Client: What are the target and the starting binder?

Consultant: The target is a DUF1653 domain-containing protein from Candidatus Woesebacteria, possibly just one domain of it: MDHSTKKLDQQIAQAIQKVDIGGVYYHYKNSEKFYVVESVGFLEATEEVCVVYRALYDKGIVWVRTLENFIEKIGDTSRFVKVS

The starting design is an 83-residue minibinder: NRPPTPAEKRIQAKLDELMELGIKGASEKEKDKVIDEIVDIIKNSNFLRALTFAHSYLQEKYGEDPKSDKIANKAMAQIAKKL

The predicted pose of the binder on its target:
Amino acid sequence: MDHSTKKLDQQIAQAIQKVDIGGVYYHYKNSEKFYVVESVGFLEATEEVCVVYRALYDKGIVWVRTLENFIEKIGDTSRFVKVS
Amino acid sequence: NRPPTPAEKRIQAKLDELMELGIKGASEKEKDKVIDEIVDIIKNSNFLRALTFAHSYLQEKYGEDPKSDKIANKAMAQIAKKL
């Protein structure tokens, strides 16, 4: 238990160096639709680190992507671009 | 579930003002002044709570009518863009 928790805490610490919890982002394909990152966590089945983010439009659907996919570079831009 | 905070009450009032301007077709300059005030309130309070409150309020009050829903989504995007 303690060793398992310590490894997961380290993965979270690394994730928040790459994505800001509370940060506002847009997807590179539509810069007029914004999201706020609410948390980072794990997909239990695979232990993949994931980003949990909420749409700031319409009904505010909550989305989940792996960290790697969320921060992925697409050419000269990132899949999600931070607003200031 | 809890009652709105003083900051959230201010956000409500300013969001209603912004929506009134949007429904009336006011200039972007007039709207930007109110948007800047809303952004300032959000930045000087519990950011995540204030931001999600603002979106939830707009959706709850203005989201059922298609015309006001479109205006509310635009207003929220204009606020988010300045955060």

Client: Where do they meet?

Consultant: The target offers strand residues G22, V24, F34, V36, V37, E38, R54 and A55, plus loop residues E32, L56 through G60, V83 and S84. The binder's third helix lies across target V24, V36 and L56 through K59, while its fourth reaches E32, F34, L56 and D58. Every structure and outcome here comes from computer prediction, and none from laboratory measurement.

Client: Take the starting binder as the working design. How would the affinity of an L51F mutant compare?

Consultant: Its predicted affinity is far lower. Binder L51, in the third helix, rests against target V36 and L56. With phenylalanine there, no reliable bound arrangement emerges. The ring is still hydrophobic, but probably too bulky and rigid for the space.

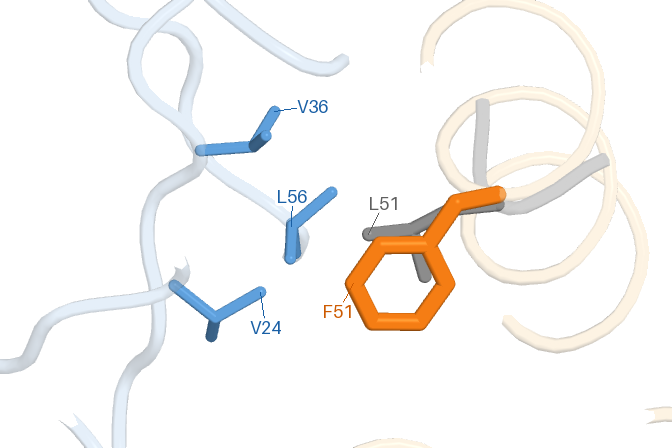
L51F beside target V24, V36 and L56, with the old side chain gray, the new one orange and target residues blue. Here and below, any dashes link polar atoms that lie close in one sampled model; the text goes by what most predictions agree on, which may be fewer bonds.

Client: How does L51R affect the favourability of binding?

Consultant: It goes down sharply in the prediction. Arginine leaves target V36 and L56 to lie against G22 and hydrogen-bond to its backbone. Binder F47 also loses target V24, and binder K81 loses its salt bridge to target E32. A long, charged side chain seems a poor fit for this nonpolar patch.

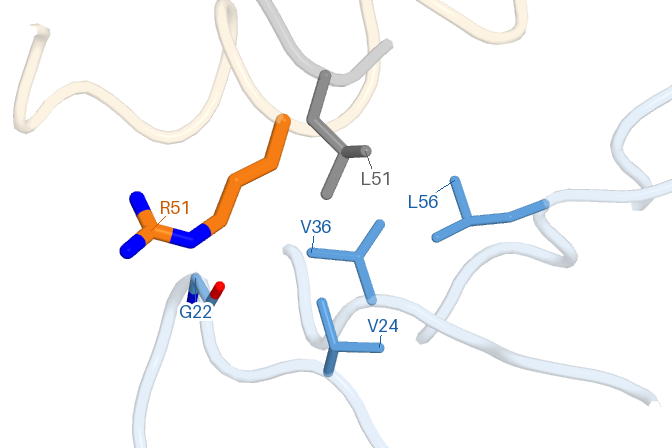
L51R with target G22, V24, V36 and L56.

Client: Quick check on Q59V: gain, loss or wash?

Consultant: A predicted wash. Binder Q59, in the third helix, leans on target K59, and valine does the same, while binder F47 picks up target G22. Glutamine's amide appears dispensable here. The working design stays as it is.

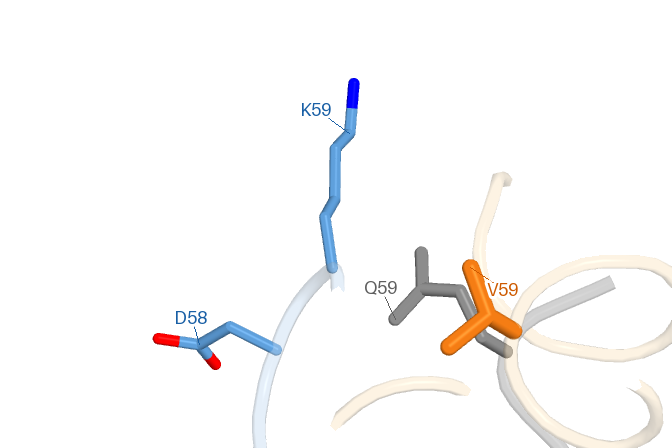
Q59V near target D58 and K59.

Client: Does A77H enhance binding?

Consultant: No, modelled binding is diminished. Binder A77, in the fourth helix, sits against target F34. Histidine keeps that contact, touches target E32 and hydrogen-bonds to its backbone. However, binder K81 loses its salt bridge to that glutamate, and binder F47 slides from target V24 to G22. The larger side chain may disturb how the helices settle.

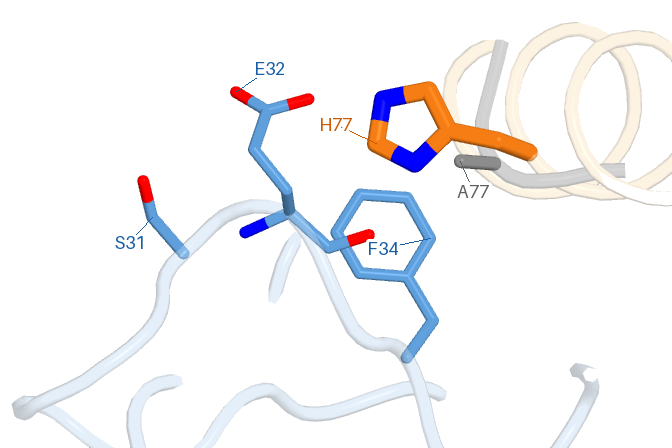
A77H alongside target S31, E32 and F34.

Client: Would you call A7S affinity-enhancing, reducing or neutral?

Consultant: Neutral, by prediction. Position 7 is in the binder's first helix, where neither alanine nor serine makes lasting contact with the target. The added hydroxyl has no target partner, and the mutation is not kept.

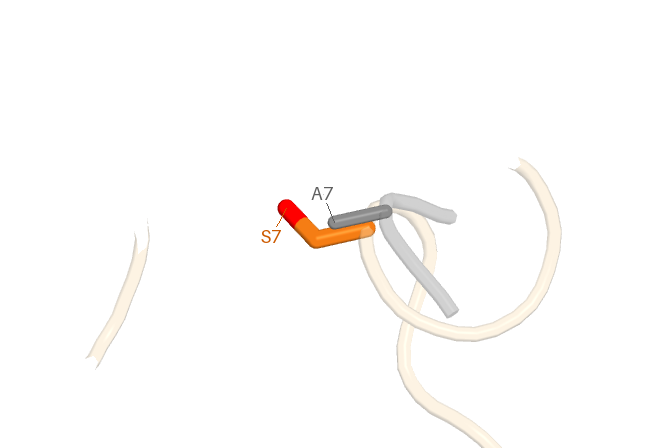
A7S, with no target residue close enough to draw.

Client: Suppose the only difference is N73D. How does affinity compare?

Consultant: It is expected to be lower. Binder N73, in the fourth helix, hydrogen-bonds to both the side chain and the backbone of target D58. Aspartate has a similar shape but lacks the amide's hydrogen-bond donor, so those bonds give way to neighbouring negative charges, a likely cause of the drop. Binder Q59 also loses target K59, though binder L83 gains target V24.

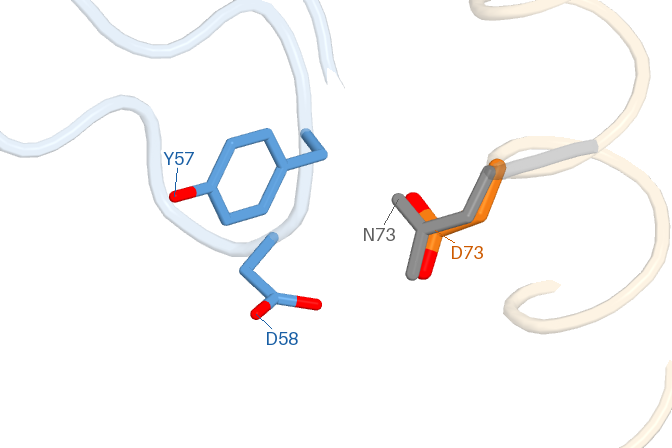
N73D next to target Y57 and D58.

Client: What does M76W do to the favourability of binding?

Consultant: The computed favourability falls steeply. Binder M76, in the fourth helix, nestles against target L56, and the tryptophan mutant yields no trustworthy complex. A broad, stiff double ring probably cannot fit where a slender methionine does.

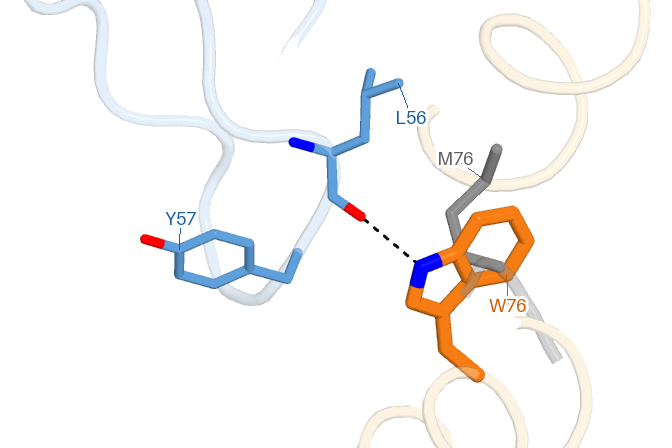
M76W with target L56 and Y57.

Client: And M76K: gain, loss or wash?

Consultant: A predicted loss. Lysine keeps target L56, reaches Y57 and hydrogen-bonds to the backbone of D58. Other contacts reshuffle, with some gained, but binder F47, L48 and K81 lose target V24, V36 and E32 respectively. Lysine's flexible chain may mimic methionine while its charged tip suits the spot less well.

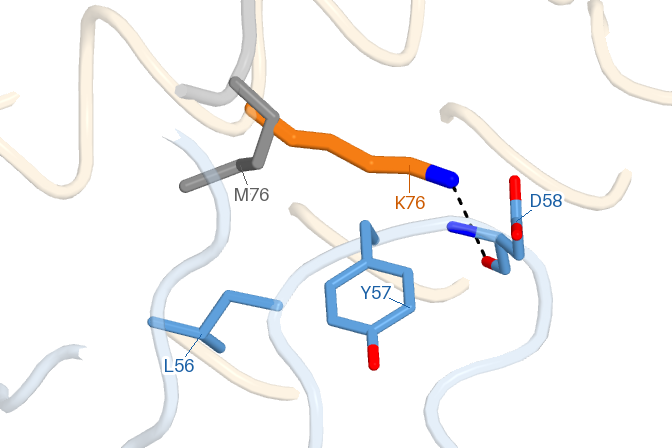
M76K among target L56, Y57 and D58.

Client: Is binding enhanced by A77M?

Consultant: No, the prediction has it greatly diminished. Methionine adds target E32 to the F34 contact that alanine makes, and binder F47 gains target G22. As with histidine, though, the salt bridge from binder K81 to target E32 disappears. Extra bulk here seems to crowd the interface.

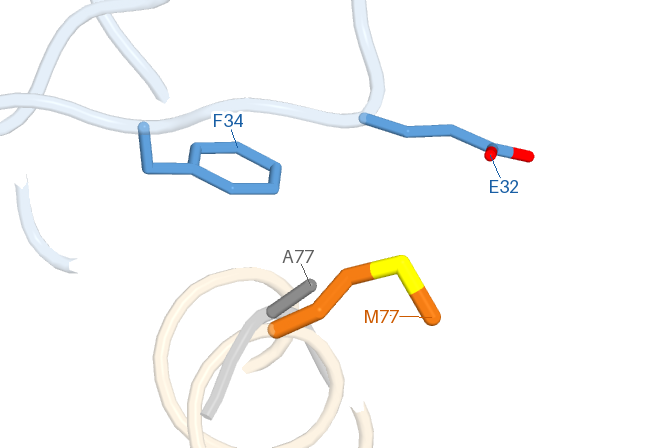
A77M beside target E32 and F34.

Client: How would you categorise A77L?

Consultant: As strongly affinity-reducing in the model. Alanine's snug contact with target F34 gives way to a complex that cannot be placed with confidence. Histidine, methionine and leucine differ chemically but are all larger than alanine, which points to a lack of room.

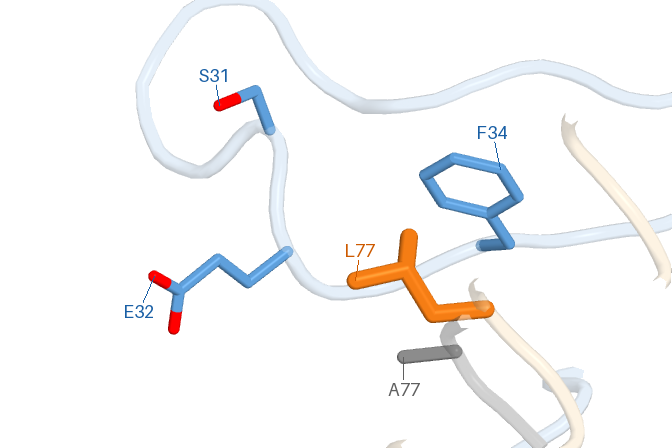
A77L near target S31, E32 and F34.

Client: Picture a mutant carrying only T52I. How does its affinity compare?

Consultant: Predicted affinity is higher. Binder T52, in the third helix, only grazes target V36, E38 and R54, whereas isoleucine settles against E38 and R54. Those residues are charged, but their side chains have hydrocarbon stems, which a longer nonpolar residue can plausibly cover. Target V24 meanwhile trades binder F47 for binder L83. T52I joins the working design.

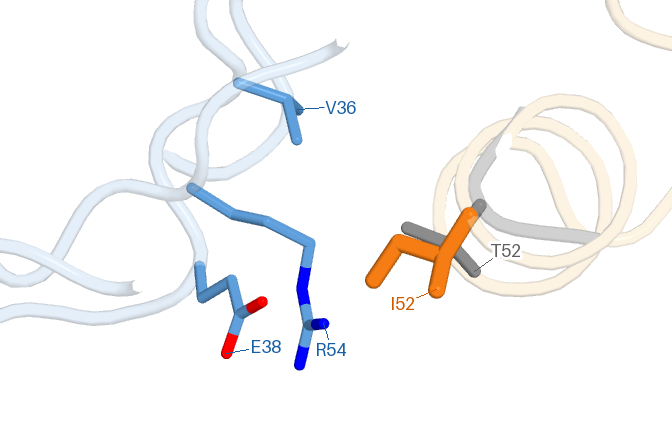
T52I facing target V36, E38 and R54.

Client: On that background, how does Q59S affect the favourability of binding?

Consultant: It is essentially unaffected in the prediction. Serine exchanges glutamine's contact with target K59 for a hydrogen bond to the backbone of target D58, and binder L83 lets go of target V24. The changes may simply offset one another, so Q59 stays.

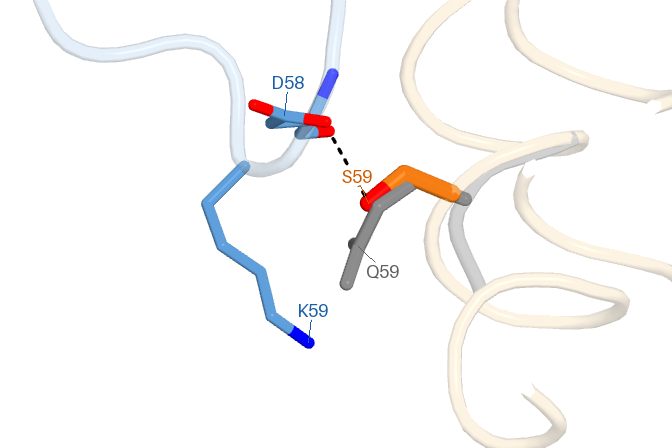
Q59S with target D58 and K59.

Client: Is S68K a gain, a loss or a wash?

Consultant: A computed wash. Neither serine nor lysine at this fourth-helix position of the binder engages the target consistently. The salt bridge between binder K81 and target E32 vanishes without evident cost, so its loss alone probably does not explain the earlier setbacks. S68 stays.

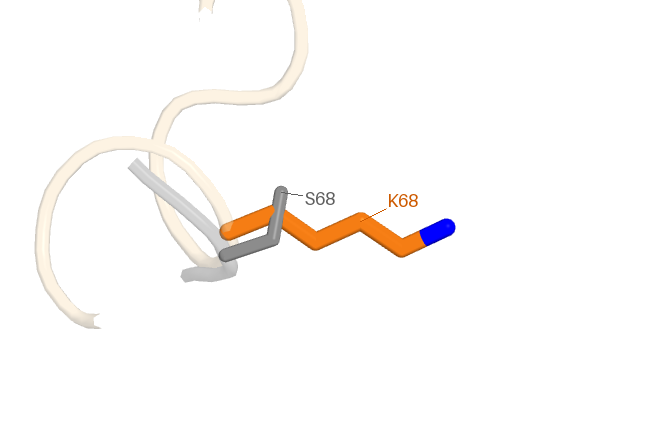
S68K, with no target residue near enough to show.

Client: Does the H55F mutant bind better?

Consultant: No, it is predicted to bind far worse. Binder H55, in the third helix, lies against target L56 and Y57 and hydrogen-bonds to the backbone of Y57 and D58. Phenylalanine cannot make those bonds and instead touches target F34 and L56. Binder N73 also loses its bonds to target D58, and binder K81 its salt bridge. New contacts elsewhere do not compensate, suggesting that histidine's ring nitrogens help position the binder on this loop.

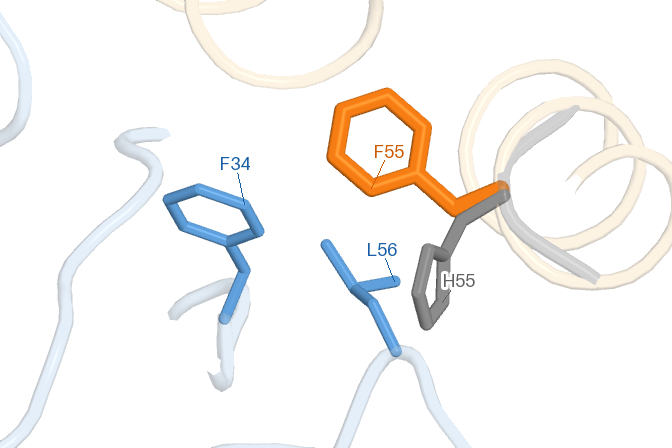
H55F with target F34 and L56, the earlier binder superimposed on the mutant's pose.

Client: Which category does F47L fall into?

Consultant: Affinity-neutral, as modelled. In the working design, F47 in the third helix just brushes target G22 and V24. Leucine rests on target G22, and binder L48 gains target E38. An aromatic ring seems unnecessary here, but replacing it brings no clear benefit, so F47 remains.

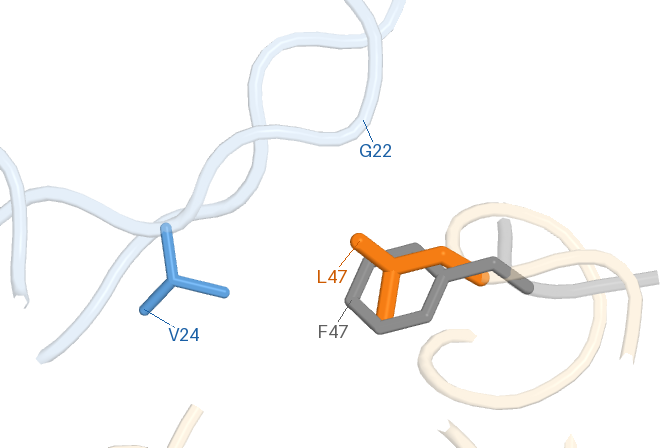
F47L beside target G22 and V24.

Client: How would affinity compare with N73A as the sole change?

Consultant: It comes out lower in the prediction. Alanine gives up asparagine's hydrogen bonds to target D58 and makes no steady contact of its own. Binder D69 is no longer near that like-charged aspartate, but any relief is apparently too small. Since alanine adds no charge, the hydrogen bonds themselves seem to matter.

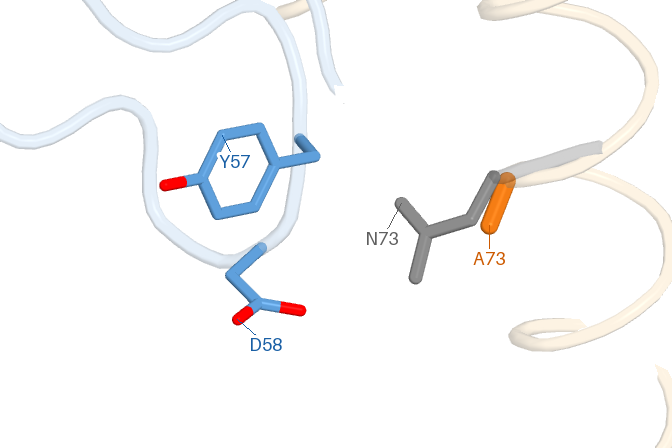
N73A near target Y57 and D58.

Client: With T52I now in place, how does N73D affect the favourability of binding?

Consultant: It goes down here too, by prediction. The hydrogen bonds to target D58 are again replaced by one carboxylate facing another. Binder F47 gains target G22 and binder D69 moves away from target D58, without making up the difference. Both backgrounds favour the amide.

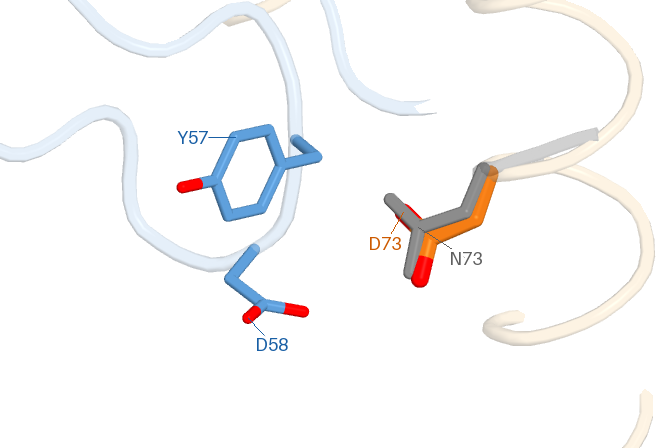
N73D in the T52I background, with target Y57 and D58.

Client: What about L51V: gain, loss or wash?

Consultant: A predicted gain. Valine retains leucine's contacts with target V36 and L56. Around it, binder F47 now settles on target G22 and V24, and binder I52 reaches target V36. A shorter side chain may let the third helix seat more closely, which also fits the poor showing of the larger phenylalanine and arginine. The working design now carries L51V/T52I.

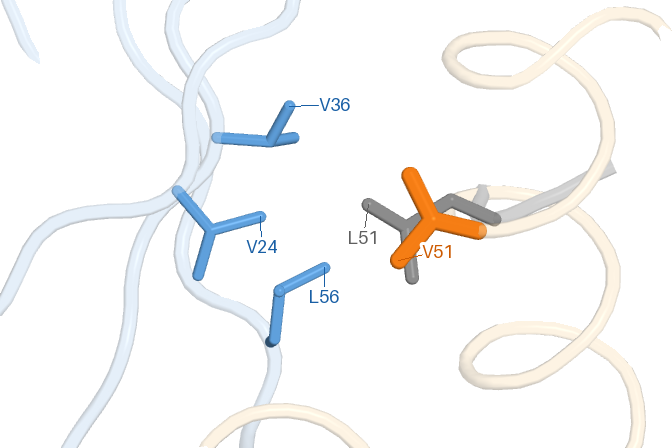
L51V with target V24, V36 and L56.

Client: Does M76L enhance binding?

Consultant: No, computed binding is much diminished. Leucine touches target L56 just as methionine does, and the only contact lost is between binder I52 and target V36. That hardly explains so large a drop. Leucine's branching may fit badly where methionine can bend, but this is conjecture. M76 stays.

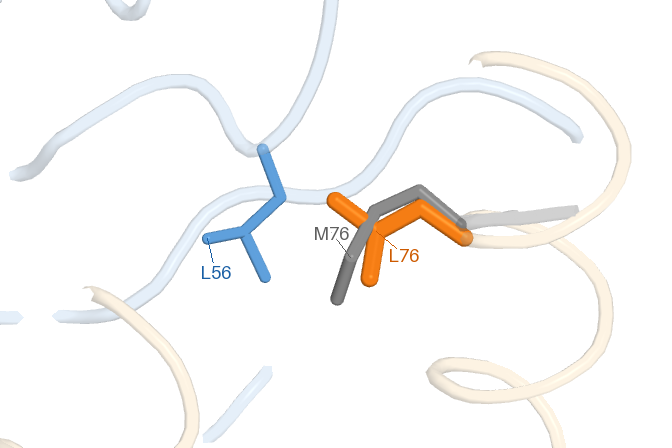
M76L against target L56.

Client: Which design comes out best overall?

Consultant: The L51V/T52I mutant, which is predicted to bind better than the starting design and has a confidently modelled interface: NRPPTPAEKRIQAKLDELMELGIKGASEKEKDKVIDEIVDIIKNSNFLRAVIFAHSYLQEKYGEDPKSDKIANKAMAQIAKKL

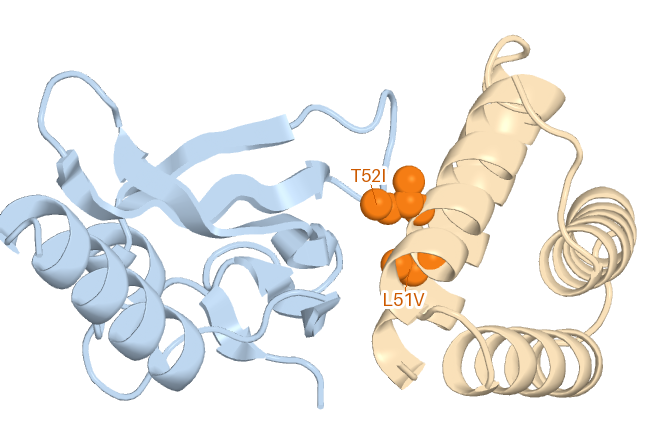
The whole final complex, with the target pale blue, the binder pale orange and the side chains that differ from the start as orange spheres.

Client: So what does this target want from a binder?

Consultant: The predictions favour closely fitted nonpolar side chains on its strands and hydrogen bonds to its Y57 and D58 loop. On the nonpolar side, that means a compact valine at binder 51 against target V36 and L56, and isoleucine at binder 52 across target V36, E38 and R54. Target L56 is also best served by methionine at binder 76, and target F34 by a small alanine at binder 77. At the loop, they favour histidine at binder 55 for the backbone and asparagine at binder 73 for target D58.

Binder L48, A80, K81 and L83 also contact the target, but no mutant probes them directly. Binder positions 7, 47, 59 and 68 tolerate the substitutions tried, with no predicted gain. The predictions argue against added bulk at binder 51 or 77, tryptophan, lysine or even leucine at 76, a negative charge at 73, and any swap that strips the hydrogen bonds from 55 or 73.